The surface that this minibinder covered on its target, a DUF4065 domain-containing protein from Spiroplasma, was made of several helices and the loops beside them. It offered exposed aromatic rings and aliphatic side chains, bordered by hydroxyl and backbone groups able to form hydrogen bonds. All structures and outcomes described here came from computation, and no affinity was measured.

The target sequence was: MKCKGIKIEDFLYLLLDENYKIQKKLEINNEEIFGMTNLQIQKLMYFIEGLFMAKFNKKIIKEKYKAWTYGPVLEELYFLLRKNGKSYIEKDNLENFNEIKIHEIEKKFTNEELEFIERVFIYFSKYSAFELVSLSHIEGPWKETKNNEEINNDKMLYYFQEKLNQIEQLI

The 68-residue starting binder was: NKIIDFFFELSLYLIENSKNPIIKELAKTLAEIILKYVDGEIDVDNDEEALKKIQEEFADAVKRILRR

Predicted starting complex, target first:
């Protein structure tokens, strides 16, 4: 399977920008921009990656997700975000985040790919960290992986192909 | 921390399998408290302190739920 080769940090920046943009659209009645928790970020990246694999037969990042008790995670990213000390992470909390960087990241994708990432993000962003962890526990790839082992890409592709068929009309 | 992980898995098991709504509510509360720790919302220096704070917060929740 081909890989876009996006850095984990750049994938994070893309999601934080999506969160900002979507919440700006909802700000009509003075709603504040809310950050995401570490675990929300981990699960959103996992679900977006898996559905992206199913839709485009490509990975976004080359790294694999590990099966933790708390669901799929990118272990290095988890500890980086935890070291920051903030419970809710938003784009303004990150050093070196800027519009030029986001534009450069977006150029690595087609417009169809970016639209799909946004739609999947919107669909799963309504869930709490607890709900996202629970979703990851009920279904295949995490469940079939030993604790602390890497989740197999073929298992992700197989599962998310079926998942995509179920939800594509809803996103 | 294996003890915290065990209680999280137990809480999810109880949420799925218990027929008692009070037990399900307590289990969900415990799972959510543990996730606060994993997300870094509970500011602690080590696993022993984390477990203590989880126990304290859970004990308070138990009192509230059982009083109703």
């Amino acid at each position: 399977m081909k890989c876009k080769g996006i850095k984990i940090e750049d994938f994070l920046y893309l999601l934080l920008d999506e969160n900002y943009k979507i919440q700006k659209k909802l700000e009509i009645n003075n709603e504040e921009i809310f950050g995401m928790t570490n675990l929300q970020i981990q699960k959103l990246m996992y679900f977006i990656e898996g559905l992206f694999m199913a839709k485009f037969n490509k990975k976004i990042i080359k790294e694999k997700y590990k099966a933790w008790t708390y669901g799929p995670v990118l272990e290095e990213l988890y500890f980086l975000l935890r070291k920051n000390g903030k419970s809710y992470i938003e784009k303004d909390n990150l050093e070196n985040f800027n519009e030029i960087k986001i534009h450069e990241i977006e150029k690595k994708f087609t417009n169809e790919e970016l639209e799909f990432i946004e739609r999947v993000f919107i669909y799963f962003s309504k869930y709490s960290a607890f709900e996202l962890v629970s979703l990851s526990h009920i279904e295949g790839p995490w469940k079939e992986t030993k604790n602390n082992e890497e989740i197999n890409n073929d298992k992700m592709l197989y599962y998310f192909q079926e998942k995509l068929n179920q939800i594509e009309q809803l996103i | 921390n294996k003890i915290i992980d065990f209680f999280f898995e137990l809480s999810l098991y109880l949420i799925e399998n218990s027929k008692n709504p009070i037990i399900k509510e307590l289990a969900k509360t415990l799972a959510e408290i543990i996730l606060k720790y994993v997300d870094g919302e509970i500011d602690v220096d080590n696993d022993e302190e984390a477990l203590k704070k989880i126990q304290e917060e859970f004990a308070d929740a138990v009192k509230r739920i059982l009083r109703r």

The binder lay against the target mainly through its first two helices and the loop after the second. Each candidate was made from the running best, initially this starting design, and compared with it.

The first candidate swapped F to Y at position 8, in the binder's first helix, where the phenylalanine rested on the target's Y70 and V133. The predicted effect was neutral, and the swap was not kept. The tyrosine held Y70 and traded V133 for the target's T69 and H137, while the binder's L12 lost the target's F130. These gains and losses may have cancelled.

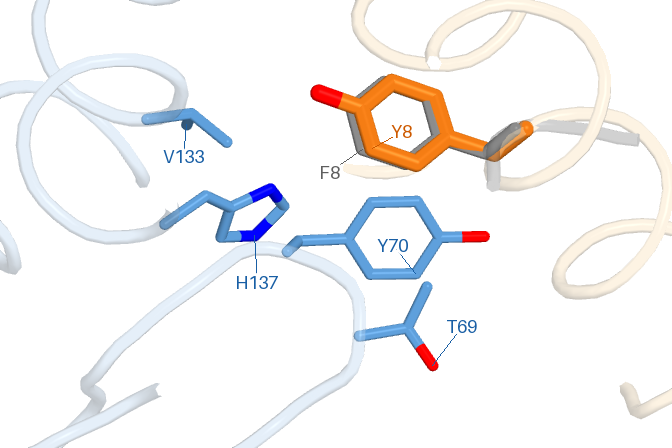
F to Y at position 8 near the target's T69, Y70, V133 and H137, with the old side chain gray, the new one orange and target residues blue. The close-ups each come from a single predicted structure, whose polar contacts are dashed; some don't hold up in repeat predictions, and the text doesn't count them.

The next swap was E to M at position 41, in the loop, where the glutamate touched the target's S87. This candidate was expected to be a stronger binder and became the running best. Methionine kept S87 and also reached the target's T37 and Y88. Its flexible, nonpolar chain probably lay against a ring and a methyl group more comfortably than a carboxylate, which is costly to remove from water.

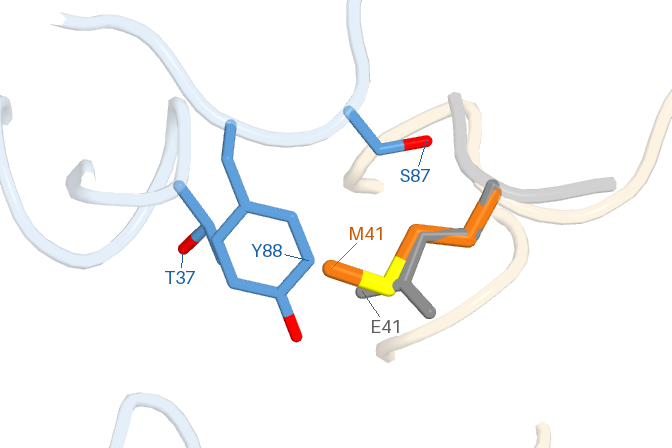
E to M at position 41, with the target's T37, S87 and Y88.

Two swaps in the first helix followed, I to W at position 4 and L to S at position 12. I4 only grazed the target's Y70, whereas L12 packed against its F130 and H137. The calculation strongly disfavored the pair, and no reliable bound arrangement emerged. Serine may have removed needed nonpolar surface, or tryptophan may have crowded the edge of the site.

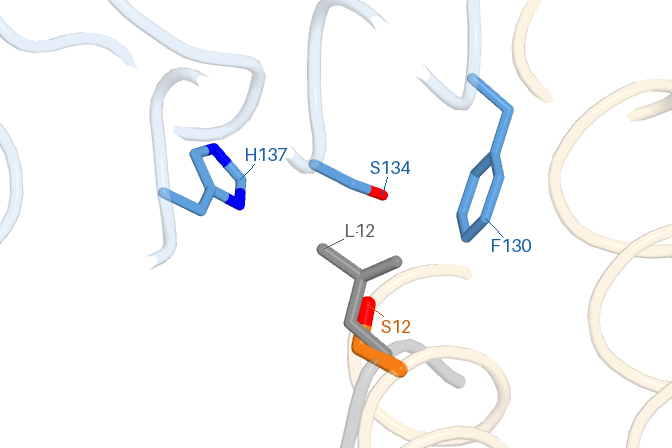
L to S at position 12, with the target's F130, S134 and H137.

Another candidate carried only L to V at position 12, again replacing the leucine that met the target's F130 and H137. It was inferior by the score. Valine lost F130 and scarcely reached H137, although the binder's E9 gained a hydrogen bond to the target's T69. The shorter side chain apparently could not span the gap.

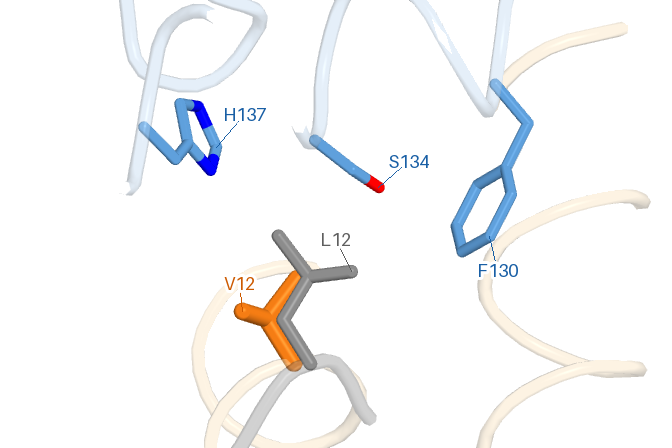
L to V at position 12, with the target's F130, S134 and H137.

Attention passed to the second helix with D to Y at position 39. The aspartate formed hydrogen bonds with the target's T37 and with the backbone of its N38 and L39, and also packed against L39. By the model, the candidate was far less likely to bind, and it could not be placed with confidence. A compact carboxylate suits a cluster of hydrogen-bond donors, and a bulky ring probably could neither fit there nor satisfy them.

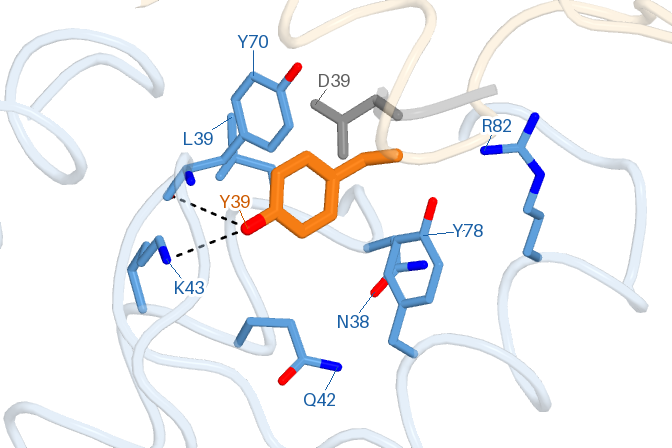
D to Y at position 39, with target residues including N38, L39, Y70 and Y78.

One candidate combined I to Y at position 4, F to M at position 8 and V to H at position 38. I4 brushed the target's Y70, F8 lay on its Y70 and V133, and V38 sat among its L39, Y70 and Y78, with a backbone hydrogen bond to Y78. The predicted effect was strongly negative, leaving no trustworthy pose. Losing the ring at 8 and placing a polar group at 38 were both plausible causes.

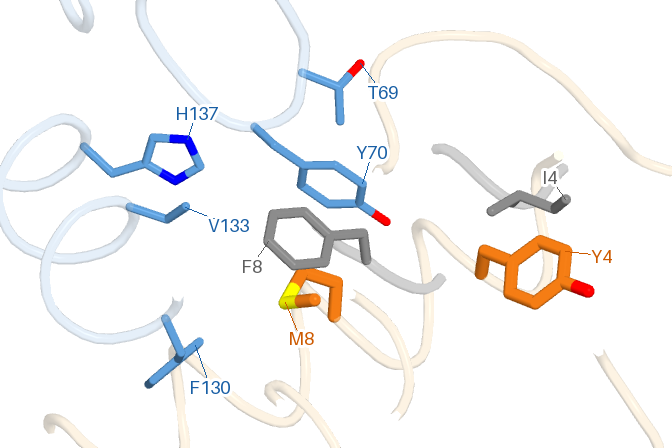
F to M at position 8 and I to Y at position 4, with the target's T69, Y70, F130, V133 and H137.

F to V at position 8 was then tried alone, replacing the ring that lay on the target's Y70 and V133. The result was expected to be a much weaker binder, with no dependable placement. Since tyrosine had been tolerated, the position seemed to need a large, flat side chain.

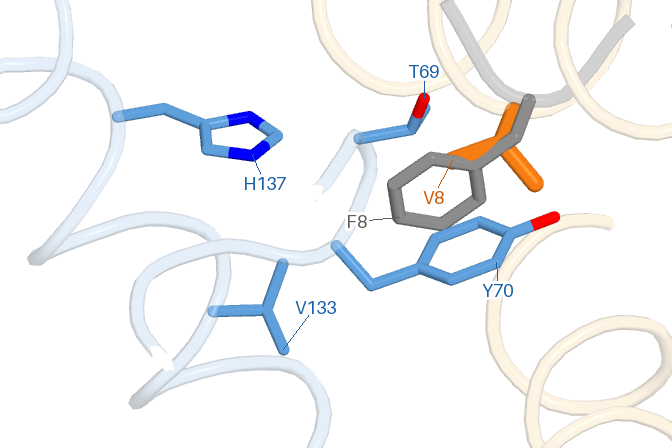
F to V at position 8, with the target's T69, Y70, V133 and H137.

I to E at position 4 came together with D to Y at position 39, altering the light touch on the target's Y70 and the hydrogen bonds around its T37. This candidate was far inferior by the score and had no convincing pose. The tyrosine had done comparable harm alone, so little could be learned about the glutamate.

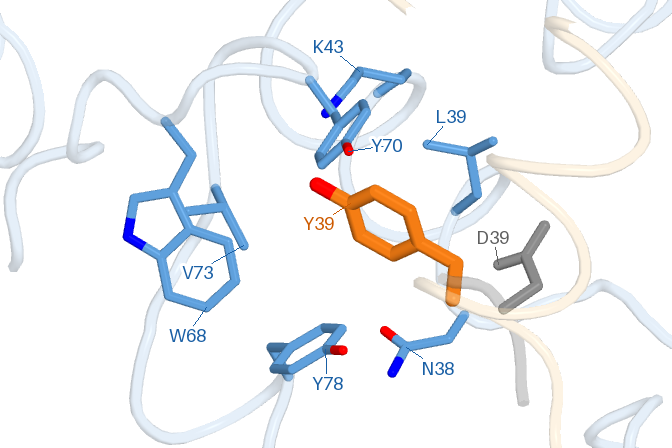
D to Y at position 39, with target residues including N38, L39, W68 and Y78.

The next swaps were D to E at position 5, F to E at position 8 and G to D at position 40. D5 packed on the target's T69 and Y70 and hydrogen-bonded to the latter, F8 met its Y70 and V133, and G40 just skimmed its R82. The model judged binding much less likely and settled on no clear arrangement. A charge in place of the ring was a likely cause, though the other swaps could have contributed.

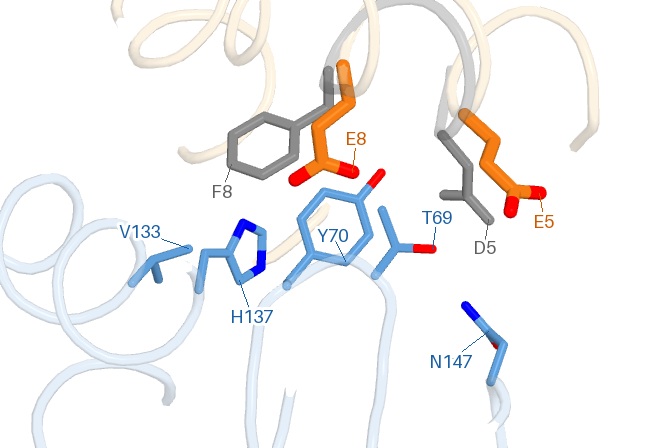
F to E at position 8 and D to E at position 5, laid onto the earlier design's pose, with target residues including T69, Y70 and V133.

In the second helix, I to K at position 34 and L to F at position 35 accompanied D to Y at position 39. I34 leaned on the target's Y70, L35 touched its L39, Y70, F130 and V133, and D39 bonded around its T37. The combination was heavily disfavored by the calculation, and its pose was uncertain. The swap at 39 could have accounted for this by itself.

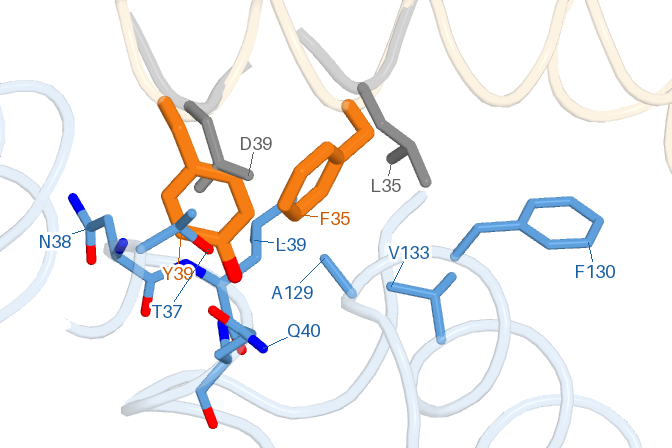
D to Y at position 39 and L to F at position 35, laid onto the earlier design's pose, with target residues including T37, L39, F130 and V133.

A single swap, I to Y at position 34, also changed the residue leaning on the target's Y70. Its predicted effect was sharply negative, with no credible complex. The space beside Y70 may have suited a compact aliphatic group but not a long ring, or the binder's own packing may have suffered.

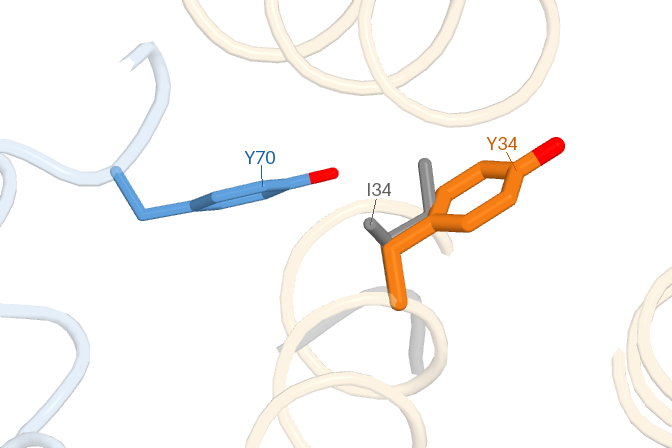
I to Y at position 34, with the target's Y70.

The following candidate had E to T at position 9, K to R at position 28 and V to L at position 38. The old residues touched, respectively, the target's T69, its F130, and its L39, Y70 and Y78. The score was about level, and the running best stayed. Threonine barely reached T69, arginine kept F130, and leucine lost the packing on Y78 but retained the backbone hydrogen bond. The binder's D5 gained a backbone hydrogen bond with the target's Y70, while L35 lost touch with that residue. The small shifts seemed to balance.

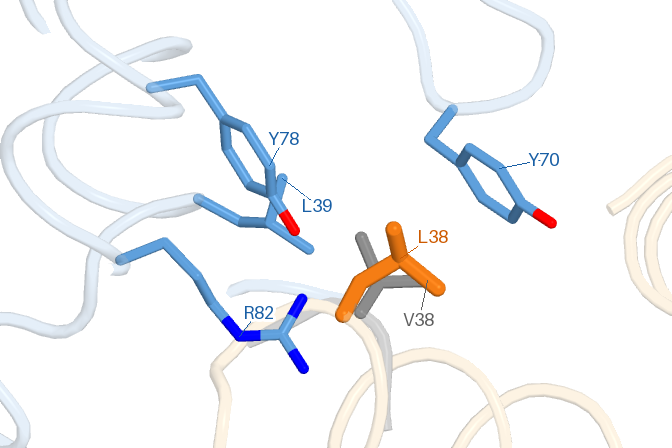
V to L at position 38, with the target's L39, Y70, Y78 and R82.

F to Y at position 8 returned alongside D to P at position 39 and M to F at position 41. F8 had met the target's Y70 and V133, D39 had bonded around its T37, and M41 had covered its T37, S87 and Y88. A much weaker binder was expected, and no pose was reliable. Proline was the leading suspect, since it lacks the carboxylate and can distort a helix, but the swap at 41 was never isolated.

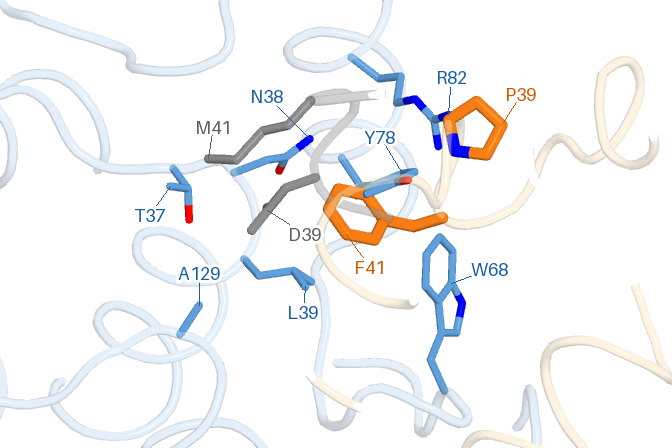
M to F at position 41 and D to P at position 39, laid onto the earlier design's pose, with target residues including T37, N38 and L39.

L to M at position 12 was paired with L to I at position 35. L12 lay on the target's F130 and H137, and L35 on its L39, Y70, F130 and V133. The calculation favored this candidate, which became the running best. Methionine touched the target's S134 instead of the former partners, and isoleucine exchanged Y70 for the target's A129. Reshaping these side chains while keeping their size and nonpolar character may have improved the fit, though neither swap could be credited separately.

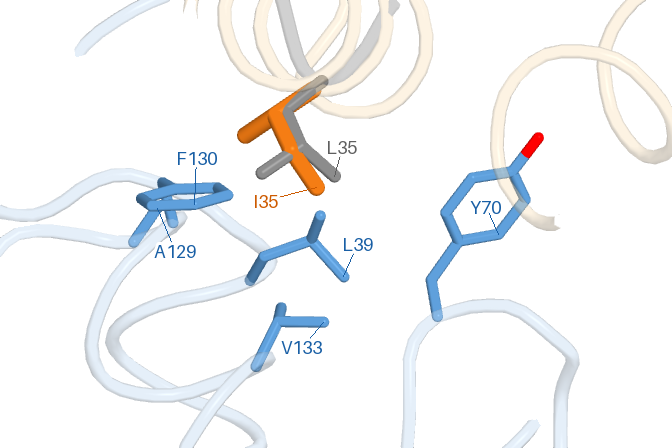
L to I at position 35, with the target's L39, Y70, A129, F130 and V133.

Next came L to I at position 26 and K to E at position 28, both in the second helix. L26 had no lasting target contact, and K28 lay against the target's F130. The predicted effect was negligible, so neither was retained. I26 stayed clear of the target and glutamate only grazed F130, suggesting that this contact mattered little.

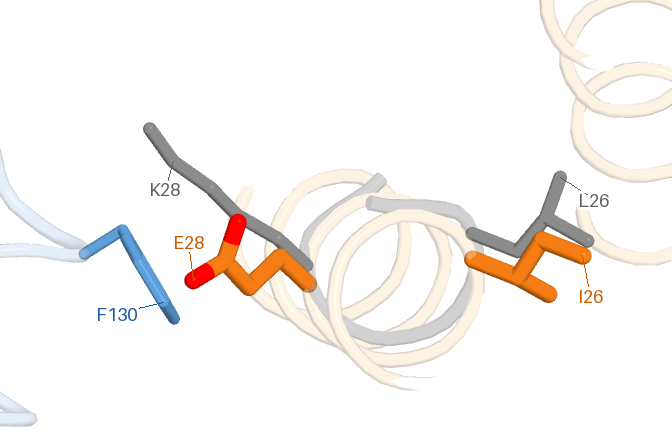
K to E at position 28 and L to I at position 26, with the target's F130.

Another pair was F to L at position 8 and K to L at position 28. F8 now touched the target's T69, Y70, V133 and H137, and K28 its F130. This candidate was markedly inferior by the score. L28 kept F130, but L8 lost V133 and H137, and the binder's M41 lost the target's S87. The earlier results at both positions pointed to the missing ring as the likelier cause.

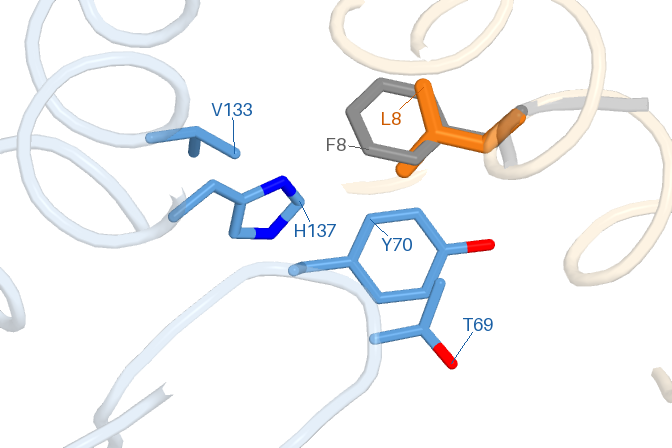
F to L at position 8, with the target's T69, Y70, V133 and H137.

D to N at position 39 exchanged the carboxylate bonded to the target's T37, N38 and L39 for an amide. The model made this candidate less likely to bind. Asparagine preserved the packing and the hydrogen bond to the backbone of L39, but lost the bonds to T37 and N38. The site evidently preferred a charged group with both oxygens free to accept hydrogen bonds.

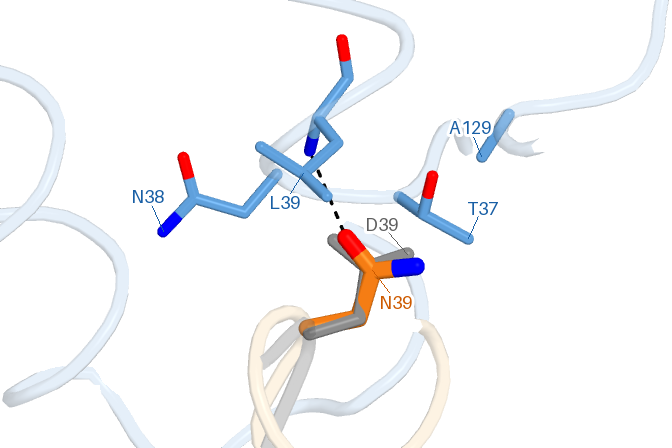
D to N at position 39, with the target's T37, N38, L39 and A129.

A further candidate carried S to A at position 11, E to K at position 32 and Q to L at position 55, spread across the three helices. Only E32 had a steady target contact, with F130. The candidate was superior by the score and became the running best. Lysine still lay on F130 and the other new residues stayed off the target, so the contacts did not explain the gain. Alanine and leucine may have steadied the binder's helices.

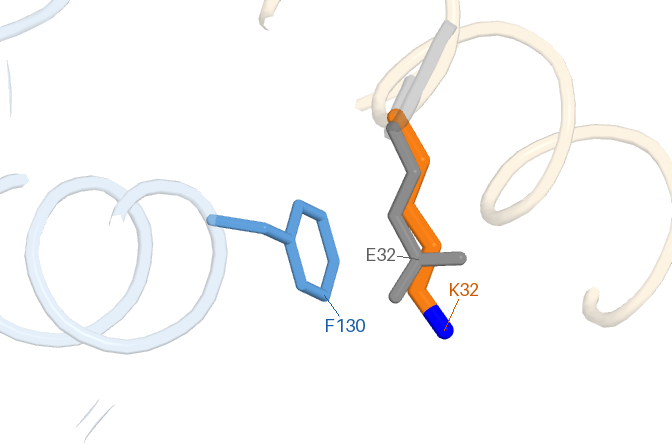
E to K at position 32, with the target's F130.

K to R at position 32 was then combined with G to S at position 40. K32 rested on the target's F130, and G40 lightly touched its S87. The predicted effect was strongly negative. Both contacts persisted and the binder's I35 picked up F130, but M41 lost the target's T37 and Y88. Glycine permits backbone angles that serine adopts less readily, so its replacement may have displaced the loop, though arginine could not be cleared.

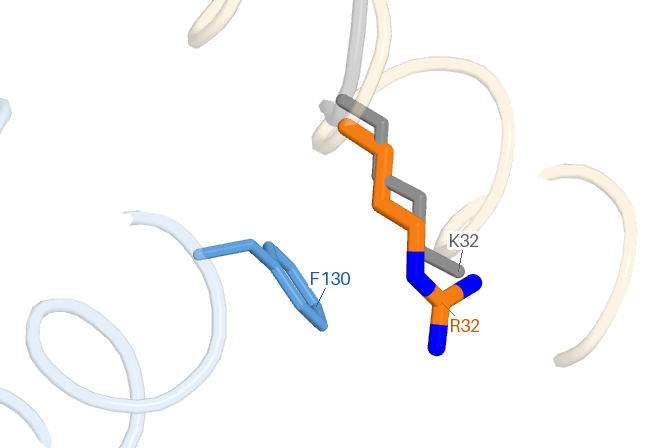
K to R at position 32, with the target's F130.

The overall best therefore carried A11, M12, K32, I35, M41 and L55. It was expected to be a much stronger binder than the starting design, and its interface was modelled with confidence.

Its sequence was: NKIIDFFFELAMYLIENSKNPIIKELAKTLAKIIIKYVDGMIDVDNDEEALKKILEEFADAVKRILRR

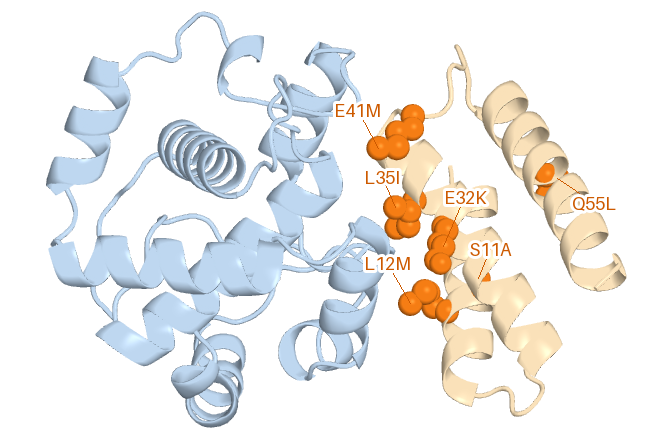
The final complex, with the target pale blue, the binder pale orange and side chains that differ from the start as orange spheres.

For this target, the predictions favored a nonpolar face with a polar anchor. The binder needed an aromatic ring at position 8, against the target's Y70 and V133, and aspartate at 39, bonded to the target's T37 and the backbone of N38 and L39. Compact aliphatic residues at 34, 35 and 38 covered the target's L39 and Y70. Leucine or methionine at 12 reached toward its H137, and methionine at 41 extended the interface onto its Y88. Position 28 was more forgiving.

The predictions argued against small or nonaromatic residues at 8, a shorter side chain at 12, tyrosine at 34 and even a close substitute for aspartate at 39. Glycine at 40 seemed best left alone, although it was only ever changed together with other residues.